Mutational analysis of a nanobody designed against a bacterial DUF2442 domain-containing protein

Target sequence: MFYPRIKDVKPLKDYTLIVAFDNGQIKKYDMRPLIAMPPFDILKDPLLFSMARVEAGGYGISWSDELDLSEYELWEHGELIANADAPPEG

Starting nanobody sequence: QLQLVESGGGLVQAGGSLRLSCTASGSTVLMGWFRQGPGKEREFVASIIVGSGKTYYVDSVKGRFTISRDNAKNTLYLQMNSLKSEDTAVYYCAAVPPGSSDGKIHWGKGTRVTVSS

The two are predicted to dock like this:
């Protein structure tokens, strides 16, 4: 089974990533534990953290050529906070 | 309180292999190995994201060391192959629990690895 592609990412000041998937779901992902050690520790600089971008094709997000998180991590371990495309309750 | 118990250190000939283990007493989201050689600062060796299993290595150990984890046993491993004298160090297990707001690393007491020529 494949995972939904990432459509958009919004890094927040509290090191939360708001991640929108192409199936309409929106999840939040807490980066604070990951910035404890390399390679993500450089993201303790909030300007660098704010530079998160969706990789081509939606397979992940990145801050540099060597610093990324996969859609698998964000989908499987993110917390669902909204579903814009959910069918209406009947 | 998260507790980390390392084992597997010892004396090994250059070119040899050794496997380090670290068992965590509670949930973690990030685990890794650091080392401190004689007269040197503690340095990063390898890490693993517990959820996805994605791994990261310092360049000097790539191709020789493998970090892995057994989720059922809550145990982190470091397989060290082709050991060199510069790998001599105290190796520390490191972990970060979920919900850590400051990213504080919890450390084991360390296990000594000596690589003789």
């Amino acid at each position: 089974m494949f995972y939904p592609r990432i459509k958009d990412v919004k890094p927040l000041k509290d090191y939360t990533l708001i991640v929108a998937f192409d199936n309409g779901q929106i999840k939040k992902y807490d980066m604070r534990p990951l910035i404890a050690m390399p390679p993500f520790d450089i993201l303790k600089d909030p300007l660098l953290f704010s530079m998160a971008r969706v990789e081509a094709g939606g397979y992940g997000i990145s801050w540099s050529d060597e610093l990324d998180l996969s859609e698998y991590e964000l989908w499987e371990h993110g917390e669902l906070i909204a579903n814009a495309d959910a069918p209406p309750e009947g | 309180q998260l507790q980390l118990v390392e084992s597997g250190g010892g004396l090994v000939q250059a070119g040899g292999s050794l496997r380090l283990s670290c068992t965590a007493s509670g949930s973690t989201v990030l685990m890794g190995w650091f080392r401190q050689g004689p007269g040197k600062e503690r340095e990063f060796v390898a890490s693993i994201i517990v959820g996805s299993g994605k791994t990261y290595y310092v360049d000097s150990v790539k191709g020789r060391f493998t970090i892995s984890r057994d989720n059922a046993k809550n145990t982190l491993y470091l397989q060290m192959n082709s050991l060199k004298s510069e790998d001599t160090a105290v190796y520390y297990c490191a972990a970060v629990p979920p919900g850590s707001s400051d990213g504080k690393i919890h450390w084991g007491k360390g296990t000594r690895v000596t690589v003789s020529s």

The site on the DUF2442 protein centred on a largely nonpolar stretch of helix and loop, P33 to F40, with strand residue D68 and helical residues Y72, E73 and H77 nearby. Residues were numbered sequentially along each chain, not by an antibody scheme. All structures and outcomes were a model's predictions, not laboratory measurements. Each step mutated the incumbent, the best design up to that point.

Step 1. The mutation was Y to I at position 56, where the tyrosine lay against target P39 and F40. By the model, binding was about as likely as before, and the incumbent stayed. The binder shifted, with I56 touching only target P39. New contacts from binder V29 and L30 may have offset the losses.

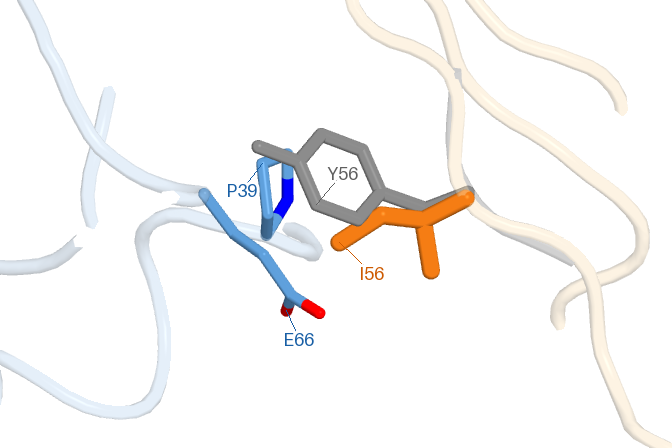
Y to I at position 56 near target P39 and E66, with the old side chain gray, the new one orange and target residues blue. In every panel, a dashed line is a polar contact in that particular model; some don't hold up in repeat predictions, and the text doesn't count them.

Step 2. Y to R at position 56 was paired with I to W at position 105. Y56 had touched target P39 and F40, and I105 target A36 and M37. The model judged the variant far less likely to bind and could not place it reliably. Either charge or bulk might have disturbed this nonpolar surface.

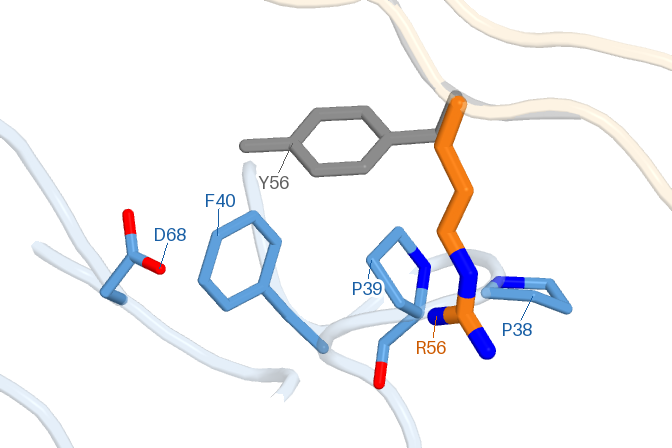
Y to R at position 56, overlaid on the earlier pose, near target P38, P39, F40 and D68.

Step 3. V to Q at position 96 replaced a side chain resting on target P33. Predicted to be more likely to bind, this variant became the incumbent. Q96 touched target P33 and A36 and hydrogen-bonded to the P33 backbone, suggesting a benefit from longer reach with a polar tip.

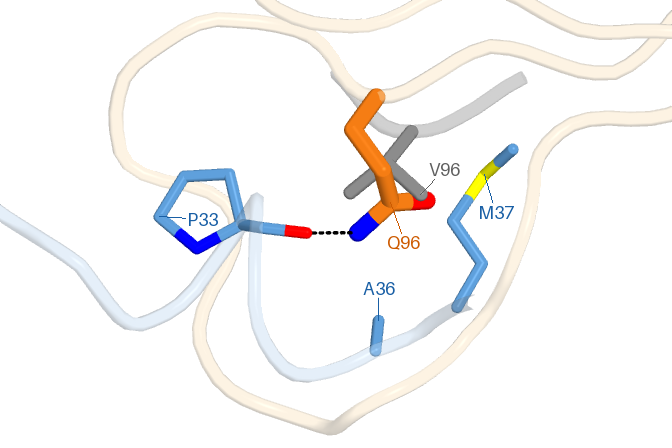
V to Q at position 96, with target P33, A36 and M37.

Step 4. D to Y at position 102 accompanied K to Y at position 104; neither original residue contacted the target consistently. Binding became more likely in the model, and both mutations were kept. Y102 lay against target Y15, R32, I35, A36 and K44, Y104 grazed target A36, and the backbone of binder G99 gained a hydrogen bond to target R32. The contacts pointed to Y102, although this step did not separate the mutations.

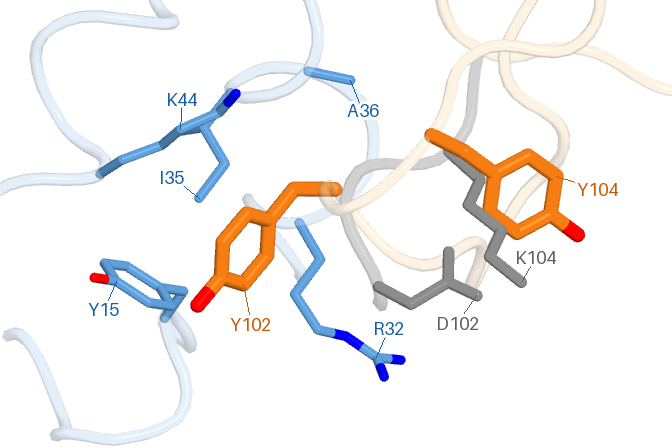
D to Y at position 102 and K to Y at position 104, with target Y15, R32, I35, A36 and K44.

Step 5. Y to R at position 102 was combined with I to W at position 105, replacing the ring beside target R32 and K44 and the side chain on target A36 and M37. Predicted binding was much less likely, and no dependable arrangement emerged. Charge repulsion was one possible cause, but W105, shared with step 2, was another.

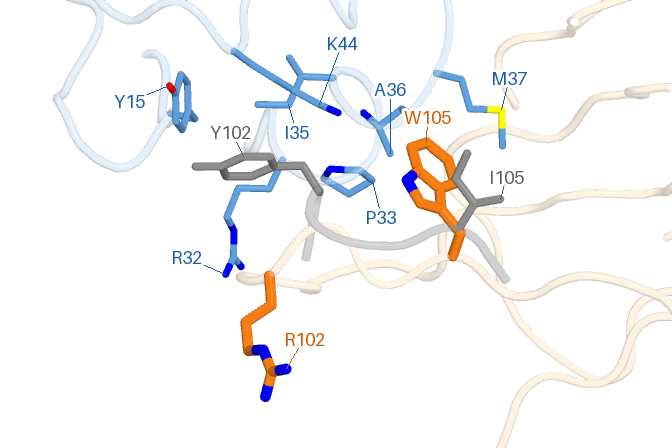
Y to R at position 102 and I to W at position 105, overlaid on the earlier pose, near target R32, A36, M37 and K44.

Step 6. Y to T at position 102 exchanged the ring that spanned target Y15, R32, I35, A36 and K44. The variant was less likely to bind, by the model. Of those residues, threonine reached only R32 and I35, presumably being too small to cover the patch.

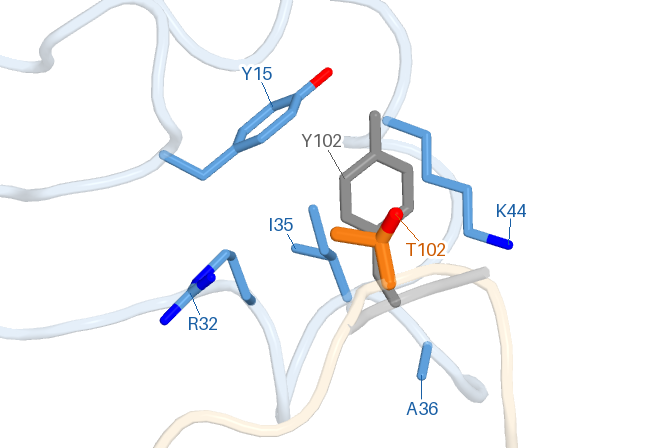
Y to T at position 102, with target Y15, R32, I35, A36 and K44.

Step 7. Q to I at position 96 altered the residue on target P33 and A36. The modelled likelihood of binding fell sharply. I96 touched target P33, L34 and M37, but binder S52 and G99 lost their backbone hydrogen bonds, and Y102 left target A36. A branched side chain larger than valine may have displaced the binder.

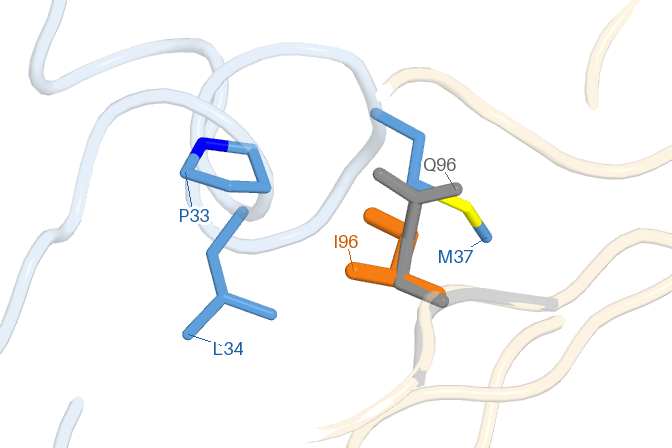
Q to I at position 96, with target P33, L34 and M37.

Step 8. The mutation was S to I at position 52, where serine touched target Y72 and made a backbone hydrogen bond to target E73. The model found binding far less likely. I52 touched both residues without that bond, and binder Y102 lost target R32. The larger side chain perhaps hindered a close approach.

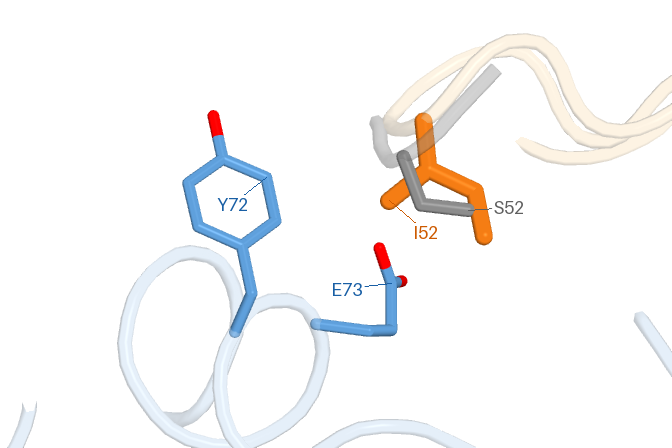
S to I at position 52, with target Y72 and E73.

Step 9. V to R at position 29 replaced a compact residue against target P33. This design was predicted to be far less likely to bind. R29 formed a salt bridge with target E73 and hydrogen bonds to target Y29 and the D30 backbone, yet binder S52 and G99 lost their backbone hydrogen bonds. Accommodating arginine apparently cost more than its new contacts supplied.

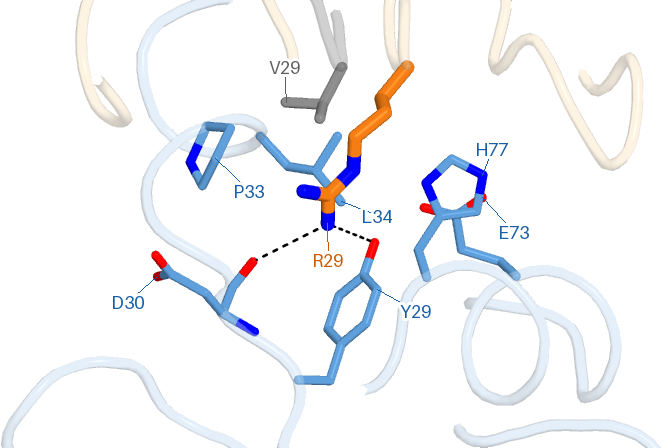
V to R at position 29, with target Y29, D30, P33, E73 and H77.

Step 10. V to W at position 29 changed the same neighbour of target P33. Binding was much less likely by the model, which reached no clear placement. Together with the arginine result, this suggested limited room for large side chains.

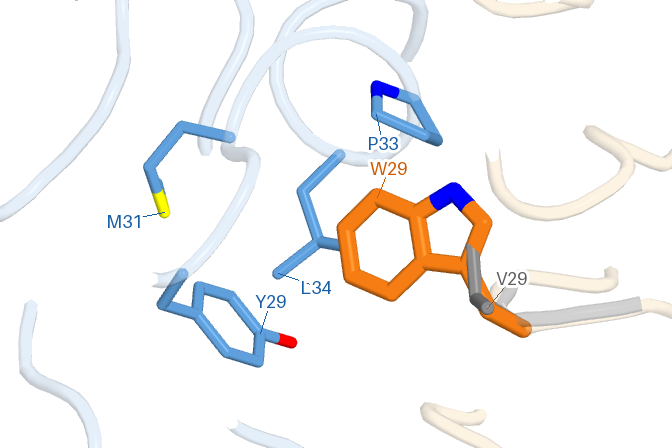
V to W at position 29, overlaid on the earlier pose, near target Y29, M31, P33 and L34.

Step 11. S to T at position 52 added a methyl group to the residue beside target Y72 and E73. The predicted chance of binding dropped steeply. T52 only brushed target S70, and binder Y56 lost target F40. Threonine and isoleucine both branch next to the backbone, a shape that seemed unsuitable here even with the hydroxyl retained.

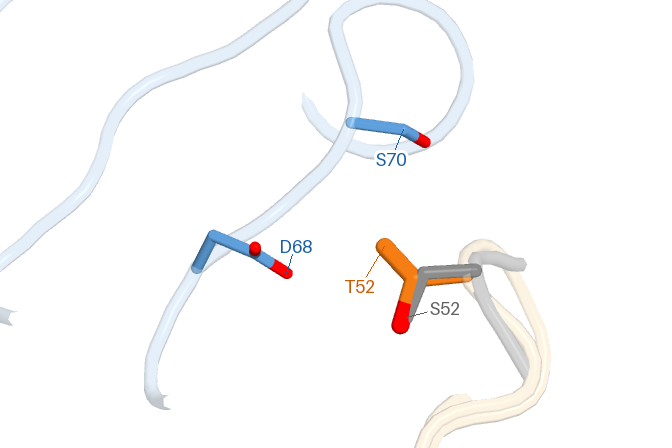
S to T at position 52, with target D68 and S70.

Step 12. Y to G at position 102 removed the side chain from the patch around target I35. In the model, the variant was far less likely to bind. G102 made no lasting contact, and binder G99 lost its hydrogen bond to target R32, suggesting that the tyrosine also steadied its own loop.

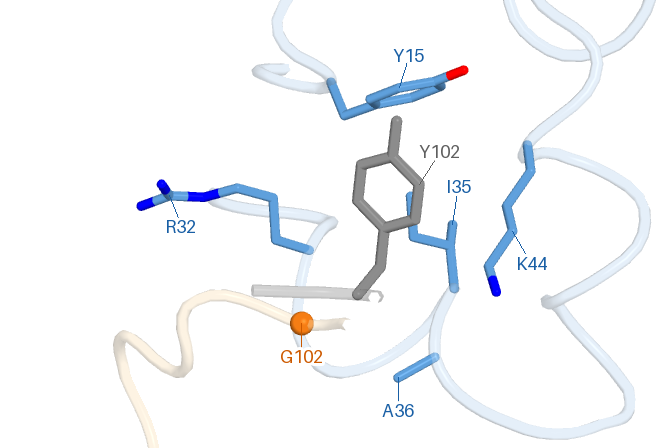
Y to G at position 102, with target Y15, R32, I35, A36 and K44.

Step 13. I to V at position 49 came with G to Y at position 51. I49 had rested on target F40, while G51 skimmed target Y72, E73 and H77. The model rated binding much less likely and left the binder's position uncertain. Crowding by the new ring was plausible, but the shortening at position 49 could also have contributed.

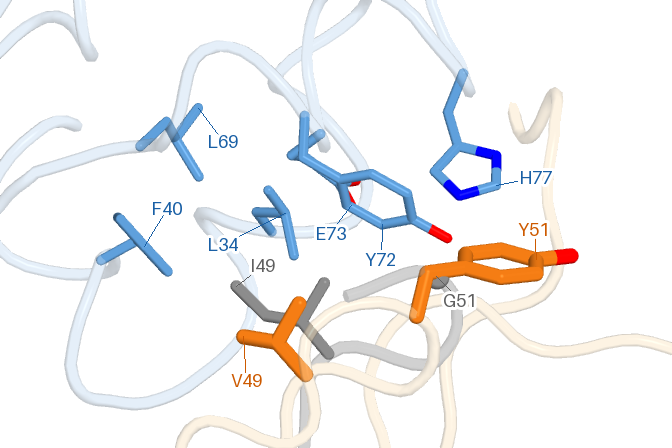
I to V at position 49 and G to Y at position 51, with target L34, F40, Y72, E73 and H77.

Step 14. K to Y at position 54 replaced the lysine salt-bridged to target D68. The result was far less likely to bind, by the model, and yielded no trustworthy complex. Loss of the charge pair was the simplest interpretation, though the ring's bulk may have mattered too.

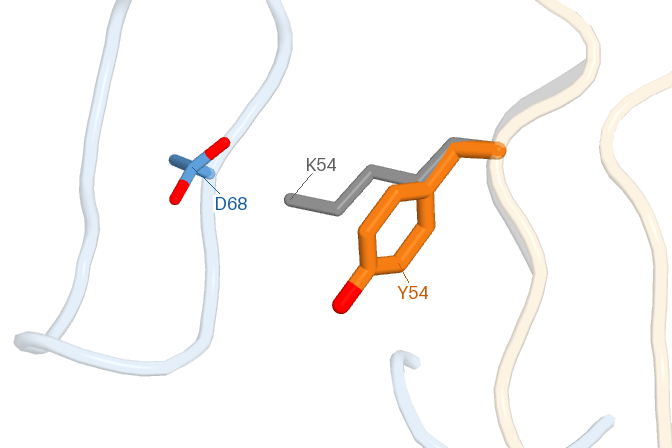
K to Y at position 54, overlaid on the earlier pose, near target D68.

Step 15. L to M at position 30 changed a residue lying on target L34 and M37. The model considered this variant more likely to bind, making it the incumbent. M30 kept both contacts and added target F40, while binder I49 gained target L34 and E73. The longer, unbranched chain probably fitted this nonpolar cluster more fully.

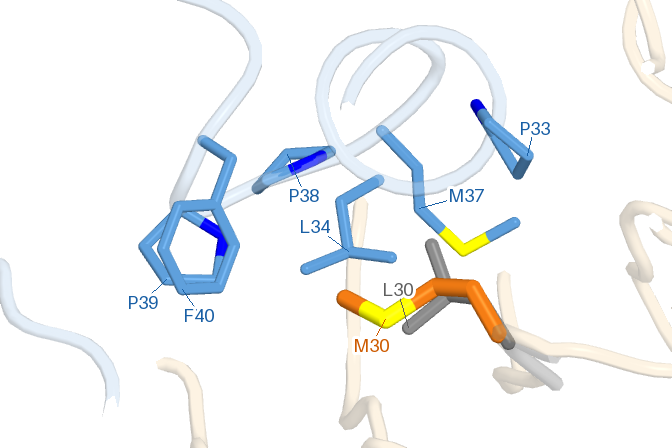
L to M at position 30, with target L34, M37 and F40.

Step 16. Q to L at position 96 replaced the amide side chain on target P33 and A36. Binding was predicted to be far less likely, with no well-defined pose. As with isoleucine, branched nonpolar bulk beyond that of valine seemed poorly tolerated.

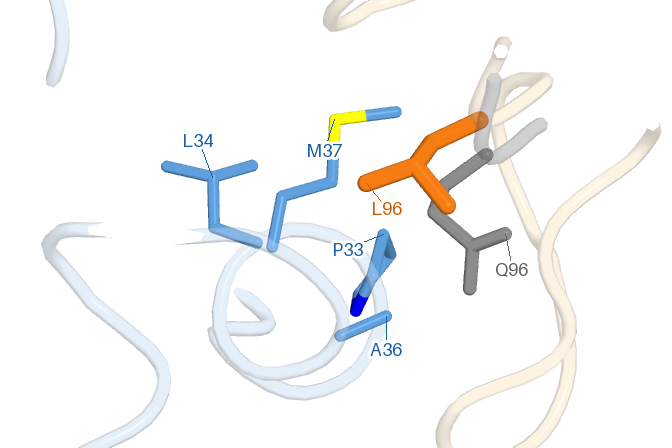
Q to L at position 96, with target P33, L34, A36 and M37.

Step 17. Y to D at position 102 restored the starting residue where the ring had covered target Y15, R32, I35, A36 and K44. By the model, binding became far less likely. D102 found no stable partner despite the patch's positive charges, and binder G99 lost its bond to target R32. Since Y104 remained, this supported a major role for Y102.

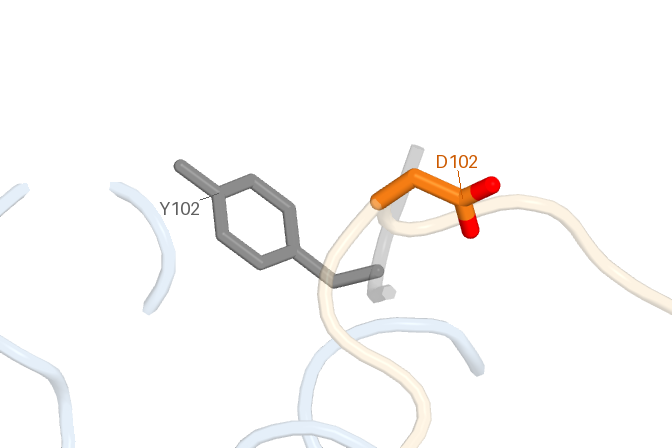
Y to D at position 102, with no target residue near enough to draw.

The best design came from step 15 and was predicted to be far more likely to bind than the start, with a confidently modelled interface. It carried L to M at position 30, V to Q at position 96, D to Y at position 102 and K to Y at position 104.

Final sequence: QLQLVESGGGLVQAGGSLRLSCTASGSTVMMGWFRQGPGKEREFVASIIVGSGKTYYVDSVKGRFTISRDNAKNTLYLQMNSLKSEDTAVYYCAAQPPGSSYGYIHWGKGTRVTVSS

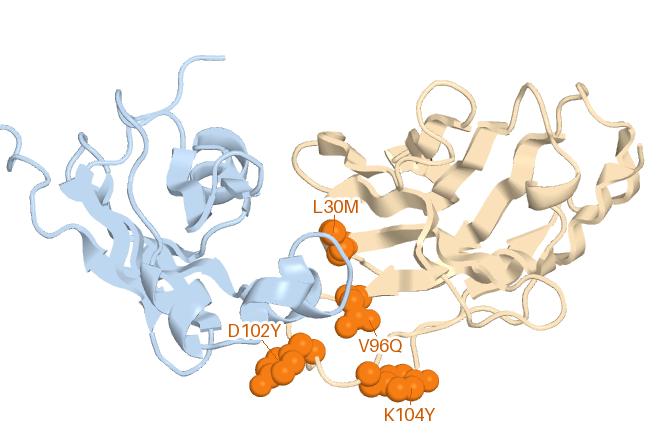
The final complex, with the target pale blue, the binder pale orange and the mutated side chains as orange spheres.

Overall, the predictions favored a binder that covered the target's P33 to F40 stretch with well-fitted, mostly nonpolar side chains: compact V29, flexible M30, and F34, F44, I49, Y56 and I105. Position 56 also tolerated isoleucine. They preferred glutamine at position 96 and a broad aromatic side chain, tyrosine, at position 102; the contribution of Y104 was never isolated. Polar anchors completed the interface, joining binder S47 to the target P38 backbone, small S52 to target E73, positive K54 to target D68, and G99 to target R32.

The predictions disfavored large residues at binder position 29, branching at 52, tyrosine in place of the charge at 54, isoleucine or leucine at 96, and small or acidic residues at 102. Binder R56, R102, W105, V49 and Y51 appeared only in unfavorable pairs, so their individual effects remained unresolved.